Researcher: The target is the BRCT domain of DNA ligase from Dichelobacter nodosus: IIDAPLLGKTVVITGTLPSLSRAEAQKRLETLGAKVTSQVSRQTDFLLLGADAGSKLARAQAFSVPIIDEAQLQTWWQHYGNAV

The starting binder is a nanobody: QVQLVESGGGLVQAGGSLRLSCAASGSISSFFLTGWYRQAPGKQRELVAAIDLLRLEHYADSVKGRFTISRGNAKNTVYLQMNSLSVEDTAVYYCAATLNFSLSFGYPESQFAYWGQGTQVTVSS

In silico complex, binder last:
């Protein structure tokens, strides 16, 4: 049985992350079961925010989409990533 | 409009247990992070515990092993089970929640957009 803690979650990445590339962050999110998309909608479960974010931040704020940073993804990866 | 309502506070003897509850009302379907802060007389308000959207838990060192935070079956309900209470745990306990959270900044109160009114926990010797 595959344990995918983000299964069924839709995530958007925006801005420049402090240590991971966008591709690395996307791969980790997908390994945890998430679907990474390019557009923020009311169905987006959270936005992973880096520096110098553009219009996607404004859309997330307008739709009350939760906004988190890379440190949170790294913590989830440490906790769940080795169980994949 | 979102409101957080704490319950379960009261008077308890040292060594005893209490379970606090925090229920949210309003239009938000889920918070990213919900937690408990406490403020003892004459002290600054401090983080006790927090739980995120994936149920990952965080605890202050002073409560590790004694307190357990959990999410209930009802949406936006969070519990704090407090065991082995001592007089140093006497405080007003506040439920707090936020949609937006930057773990890089730790757990400052300013990151929490929603707060309850507080519930008193008094531990007698």
């Amino acid at each position: 049985i595959i344990d995918a803690p983000l299964l069924g979650k839709t995530v958007v990445i925006t801005g420049t992350l402090p240590s991971l590339s966008r591709a690395e962050a996307q791969k980790r999110l997908e390994t945890l079961g998430a679907k990474v998309t390019s557009q923020v909608s009311r169905q987006t479960d959270f936005l992973l925010l880096g520096a110098d974010a553009g219009s996607k931040l404004a859309r997330a704020q307008a739709f009350s989409v939760p906004i988190i940073d890379e440190a949170q993804l790294q913590t989830w990866w440490q906790h769940y990533g080795n169980a994949v | 409009q979102v409101q957080l309502v704490e319950s379960g506070g009261g008077l308890v003897q040292a060594g005893g247990s209490l379970r606090l509850s925090c229920a949210a009302s309003g239009s938000i379907s889920s918070f990213f992070l919900t937690g408990w802060y406490r403020q003892a007389p004459g002290k600054q308000r401090e983080l006790v515990a927090a739980i995120d959207l994936l149920r990952l838990e965080h605890y202050a060192d002073s409560v590790k092993g004694r307190f357990t935070i959990s999410r209930g079956n009802a949406k936006n309900t969070v519990y704090l089970q407090m065991n082995s209470l001592s007089v140093e745990d006497t405080a007003v306990y506040y439920c707090a929640a936020t949609l937006n959270f930057s773990l890089s900044f730790g757990y400052p109160e300013s990151q929490f957009a929603y707060w309850g009114q507080g519930t008193q926990v008094t531990v007698s010797s």

Where do they meet?

Modeller: Numbering each chain sequentially, binder CDR3 runs along the target loop from Ser64 to Asp69, pairing backbones with Ile67. CDR1 and CDR2 meet the target's helical Gln72 and Trp76, and CDR2 also reaches His79, Tyr80, Pro5 and Leu6. All structures and outcomes here are computed predictions, with nothing measured in a laboratory.

Researcher: Binder Asp52, in CDR2, hydrogen-bonds to target Gln72 and Trp76. How does Asp52Lys stack up against the starting parent?

Modeller: Far behind it in predicted binding. No reliable pose emerges, but a long, positive lysine probably cannot replace the short carboxylate as a hydrogen-bond acceptor.

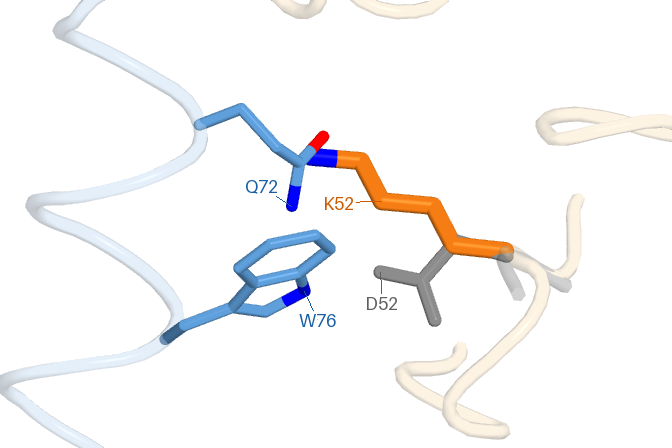
Asp52Lys overlaid on the parent's pose, with the old side chain gray, the new one orange, and target Gln72 and Trp76 blue. Dashes in these pictures mark polar contacts in a single prediction; the text goes by what most predictions agree on, which may be fewer bonds.

Researcher: Binder Ser104, in CDR3, hydrogen-bonds to target Asp69 through both backbone and side chain. Would Ser104Asp bind any differently?

Modeller: Yes, far more weakly, the prediction says. The binder's placement is uncertain, though repulsion between the two carboxylates is a likely cause.

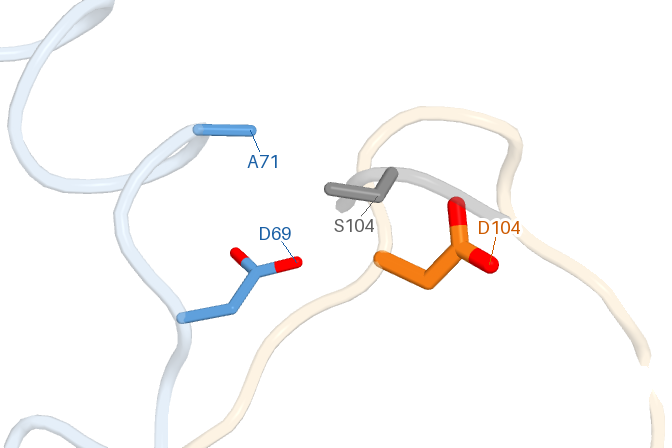
Ser104Asp overlaid on the parent's pose, beside target Asp69 and Ala71.

Researcher: Binder Phe101 pairs its backbone with target Ile67. Would Phe101Gln hurt the grip?

Modeller: Yes, it should weaken binding greatly, and no dependable pose remains. Glutamine could make the same backbone bond, so the ring may help shape CDR3.

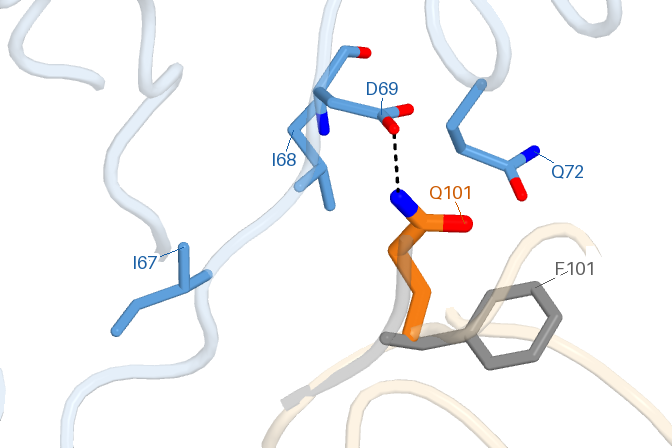
Phe101Gln with target Ile67, Ile68, Asp69 and Gln72.

Researcher: Binder Ser102 only grazes target Asp69. Is Ser102Arg tolerated without loss of affinity?

Modeller: No, predicted affinity falls sharply. The complex is unresolved; perhaps arginine is too bulky here, despite the opposite charge nearby.

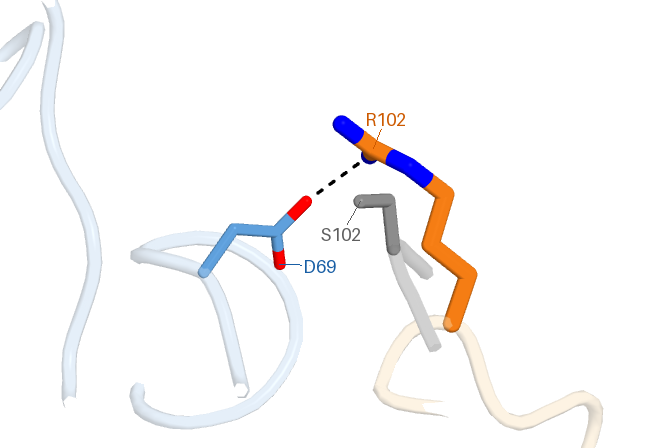
Ser102Arg beside target Asp69.

Researcher: Ser102Arg/Ser104Gln replaces both binder serines next to target Asp69. How does it compare with the parent?

Modeller: It is predicted to fall far behind, again without a trustworthy pose. Glutamine fails to rescue the arginine variant, but its own effect cannot be separated out.

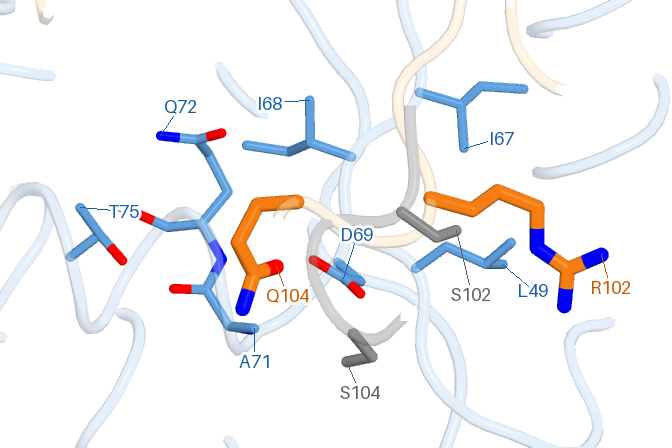
Ser102Arg/Ser104Gln overlaid on the parent's pose, near target Asp69, Ala71 and Gln72.

Researcher: Binder Asn100 rests against target Ile67 and hydrogen-bonds to its backbone. Would Asn100Arg change binding?

Modeller: Essentially no, as modelled, so the parent stays. Arginine still touches Ile67 but lacks the bond. Binder Leu103 and Ser104 lose their backbone bonds to target Asp69, and Leu103 leaves Gln72. A new bond from binder Ser102 to Asp69 may compensate.

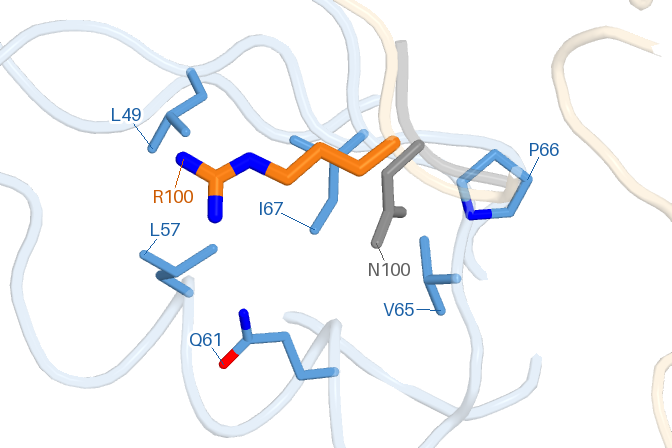
Asn100Arg with target Gln61, Val65, Pro66 and Ile67.

Researcher: Binder Leu99 lies against target Ser64 and Pro66 and pairs backbones with Ile67. Would Leu99Trp loosen the hold?

Modeller: Yes, weaker binding is expected. With no credible pose, I can only infer that the large indole crowds the backbone pairing.

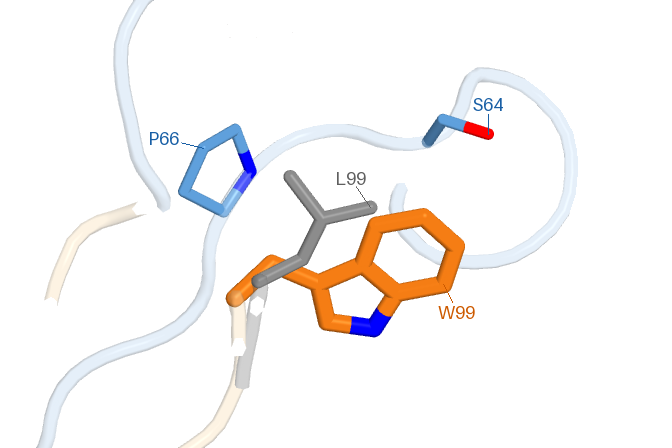
Leu99Trp beside target Ser64 and Pro66.

Researcher: Binder Leu103 contacts target Ala71 and Gln72, and its backbone bonds to Asp69. Is Leu103Ser tolerated?

Modeller: Yes, with predicted affinity about unchanged, though it is not carried forward. The new serine bonds to the target's Ala71 backbone. Binder Ser102 gains a bond to Asp69 while positions 103 and 104 lose theirs, so the exchanges may roughly cancel.

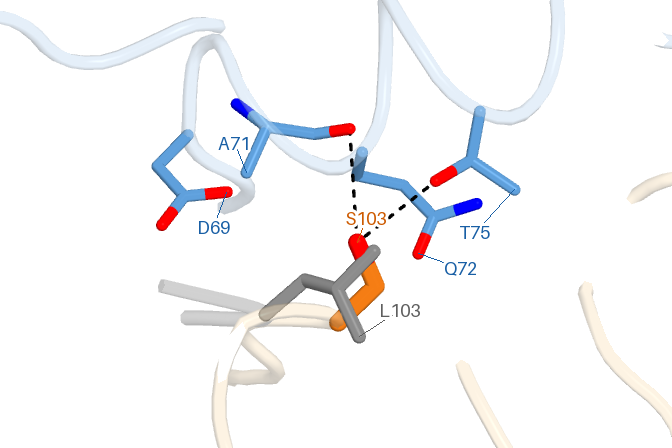
Leu103Ser with target Asp69, Ala71, Gln72 and Thr75.

Researcher: In CDR2, binder Leu54 sits among target Pro5, Leu6, Trp76 and Tyr80, with a backbone bond to Tyr80. Where does Leu54Thr stand against the parent?

Modeller: Ahead of it in predicted binding, and it becomes the parent. Threonine gives up Leu6, keeps the other contacts and adds hydrogen bonds to Trp76 and Tyr80. Either its hydroxyl or its compact, beta-branched shape could explain the gain.

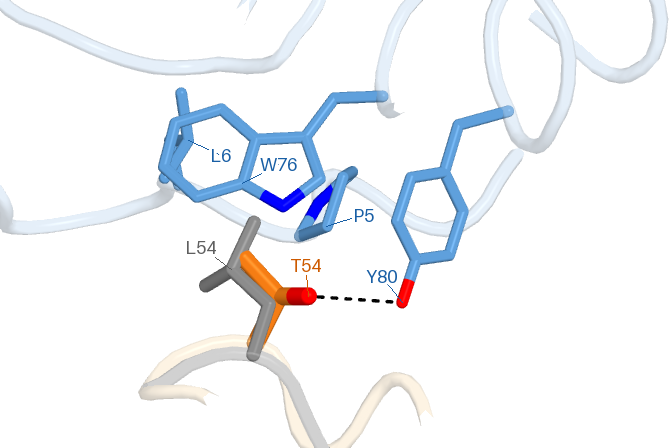
Leu54Thr among target Pro5, Leu6, Trp76 and Tyr80.

Researcher: Binder Leu53 lightly brushes target Leu6, Lys9 and Phe46. Would Leu53Val bind differently from this parent?

Modeller: Yes, more weakly in the prediction. Valine picks up contact with target Trp76, so the contacts don't readily explain the loss. Leucine's longer reach may matter.

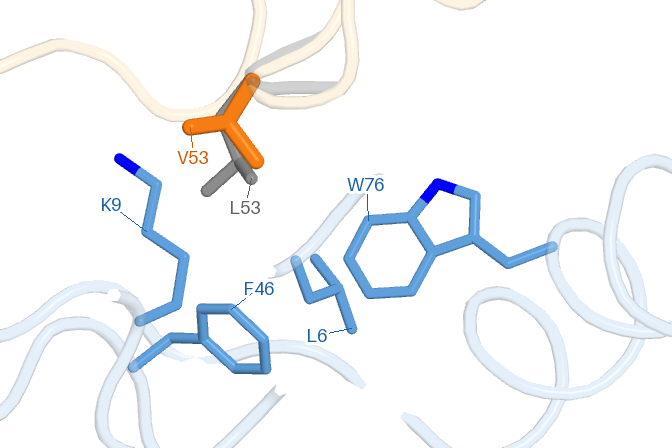
Leu53Val with target Leu6, Lys9, Phe46 and Trp76.

Researcher: Binder Phe32, in CDR1, presses against target Ile68, Gln72 and Trp76, while binder Ser104 bonds to Asp69. Would Phe32Gln/Ser104Lys hurt the grip?

Modeller: Yes, modelled binding is much weaker. Glutamine touches target Pro66 and Ile68 but leaves Gln72 and Trp76, and lysine merely skims Ala71. Binder Asp52 also loses its packing against Trp76, and Leu103 its contacts with Asp69 and Ala71. Lost aromatic packing and lost hydrogen bonds could both contribute.

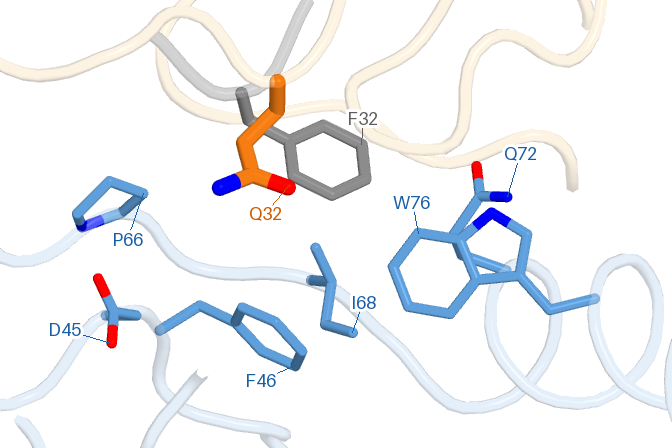
Phe32Gln with target Pro66, Ile68, Gln72 and Trp76.

Researcher: Binder Asn100 still bonds to the backbone of target Ile67. Can the parent take Asn100Tyr without losing affinity?

Modeller: Yes, computed affinity is about the same, and the parent stays. Tyrosine lies against Ile67 without that bond, while binder Thr54 gains contact with target Leu6. Packing may offset the missing bond.

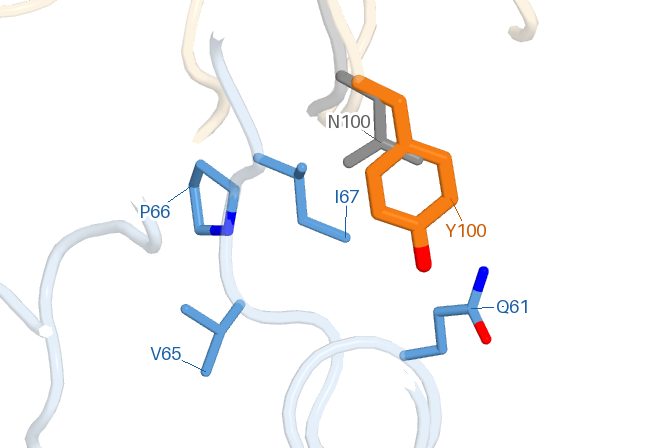
Asn100Tyr with target Gln61, Val65, Pro66 and Ile67.

Researcher: Phe101Tyr adds a hydroxyl to a binder residue whose backbone pairs with target Ile67. How does it stack up?

Modeller: Behind the parent on predicted binding. The pairing survives and tyrosine reaches target Gln72, but binder Leu103 and Ser104 lose their backbone bonds to Asp69. Accommodating the hydroxyl may shift the loop.

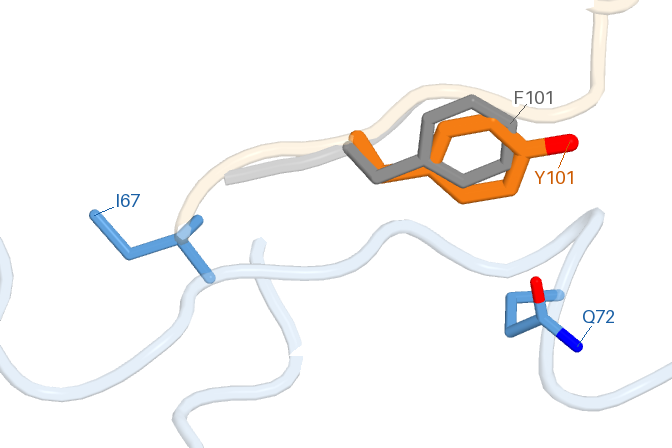
Phe101Tyr beside target Ile67 and Gln72.

Researcher: Binder Thr54 touches target Pro5 and hydrogen-bonds to Trp76 and Tyr80. Would Thr54Ile alter binding?

Modeller: Yes, it is predicted to bind more strongly and becomes the parent. Isoleucine nestles against target Leu6 and Trp76 with none of those hydrogen bonds, so they appear dispensable. Both residues that improve on leucine are beta-branched, suggesting that this shape fits, with isoleucine better matching the nonpolar surroundings.

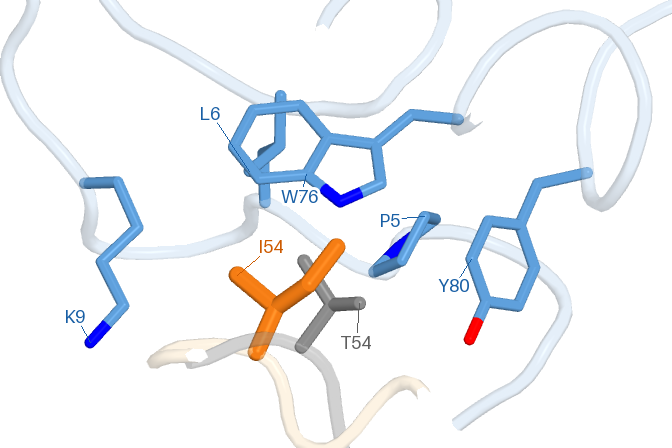
Thr54Ile among target Pro5, Leu6, Lys9, Trp76 and Tyr80.

Researcher: With Ile54 in place, would Asn100Tyr, replacing the asparagine bonded to target Ile67, hurt the grip?

Modeller: Yes, here it should weaken binding. Tyrosine contacts target Gln61 and Ile67 without asparagine's bond. Binder Leu99 regains a backbone bond to Ile67 that this parent lacks, and Ser102 bonds to target Asp69, while Ser104 loses its backbone bond there. These mixed changes offer no clear cause, but the mutation's effect seems to depend on its background.

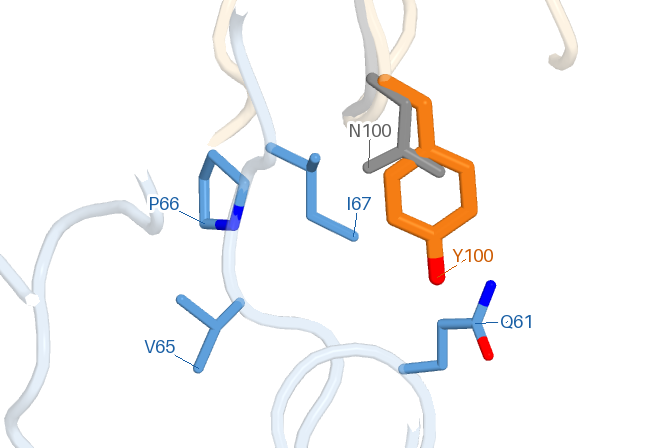
Asn100Tyr near target Gln61, Pro66 and Ile67.

Researcher: Binder Ser30, in CDR1, scarcely reaches target Pro66, and Asn100 has its bond to target Ile67. Is Ser30Asn/Asn100Tyr tolerated?

Modeller: Yes, and predicted affinity even improves, so both mutations are kept. Asn30 hydrogen-bonds to the backbone of target Ser64, Tyr100 rests on Ile67, and binder Leu99 again recovers its backbone pairing. Since Asn100Tyr alone sets this parent back, Ser30Asn appears to make the difference, probably through its longer reach. Its effect without Tyr100 is unknown.

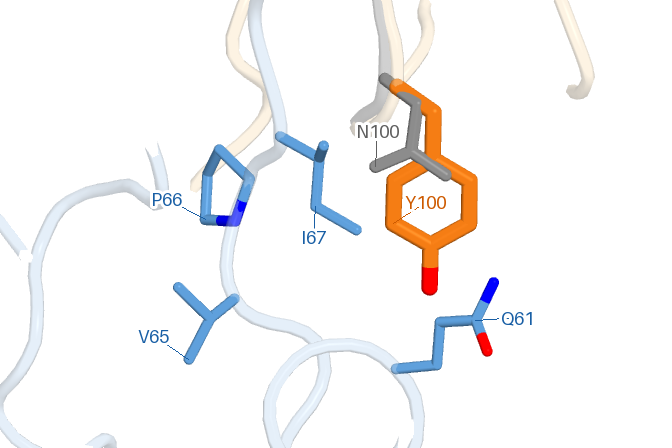
Asn100Tyr from the double variant, with target Gln61, Val65, Pro66 and Ile67.

Researcher: Binder Phe32 contacts target Ile68, Gln72 and Trp76, and binder Ser102 now sits against Asp69. How does Phe32Asp/Ser102Arg compare with the parent?

Modeller: Far behind in predicted binding, with no convincing pose. Aspartate would put a charge against largely nonpolar groups, and Ser102Arg is damaging by itself in the starting design, so either or both may be responsible.

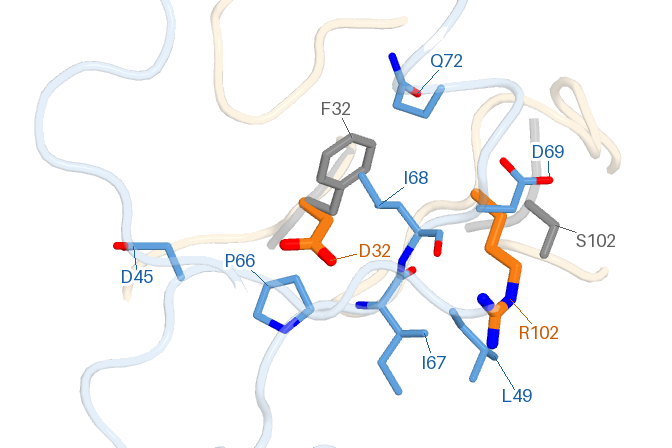
Phe32Asp/Ser102Arg overlaid on the parent's pose, near target Ile68, Asp69 and Gln72.

Researcher: Which design is best overall?

Modeller: The one carrying Ser30Asn/Leu54Ile/Asn100Tyr, which has a confidently modelled interface and is predicted to bind far better than the start: QVQLVESGGGLVQAGGSLRLSCAASGSISNFFLTGWYRQAPGKQRELVAAIDLIRLEHYADSVKGRFTISRGNAKNTVYLQMNSLSVEDTAVYYCAATLYFSLSFGYPESQFAYWGQGTQVTVSS

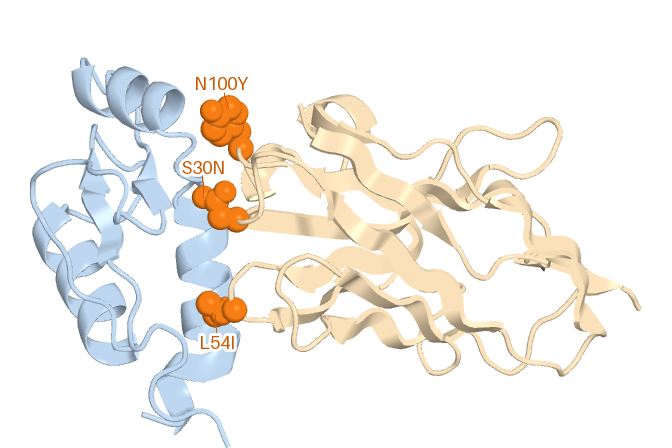
The final complex, with the target pale blue, the binder pale orange, and the side chains changed by Ser30Asn/Leu54Ile/Asn100Tyr as orange spheres.

Researcher: What does this target want from a binder?

Modeller: Around target Trp76, the predictions favor hydrophobic packing with a polar anchor. On the binder, that means phenylalanine at 32, beta-branched isoleucine at 54, leucines at 53 and 56 against target Phe46 and His79, and aspartate at 52 bonding to Gln72 and Trp76.

Along the target loop, they favor binder Leu99 and Phe101 pairing backbones with Ile67, small serines at 102 and 104 beside Asp69, and asparagine at 30 reaching the Ser64 backbone, at least alongside Tyr100. Binder position 103 accepts leucine or serine, while tolerance at 100 depends on the background.

They disfavor lysine at 52, valine at 53, tryptophan at 99, glutamine or tyrosine at 101, arginine at 102 and aspartate at 104. Polar replacements for Phe32 also look risky, though that evidence comes only from double variants.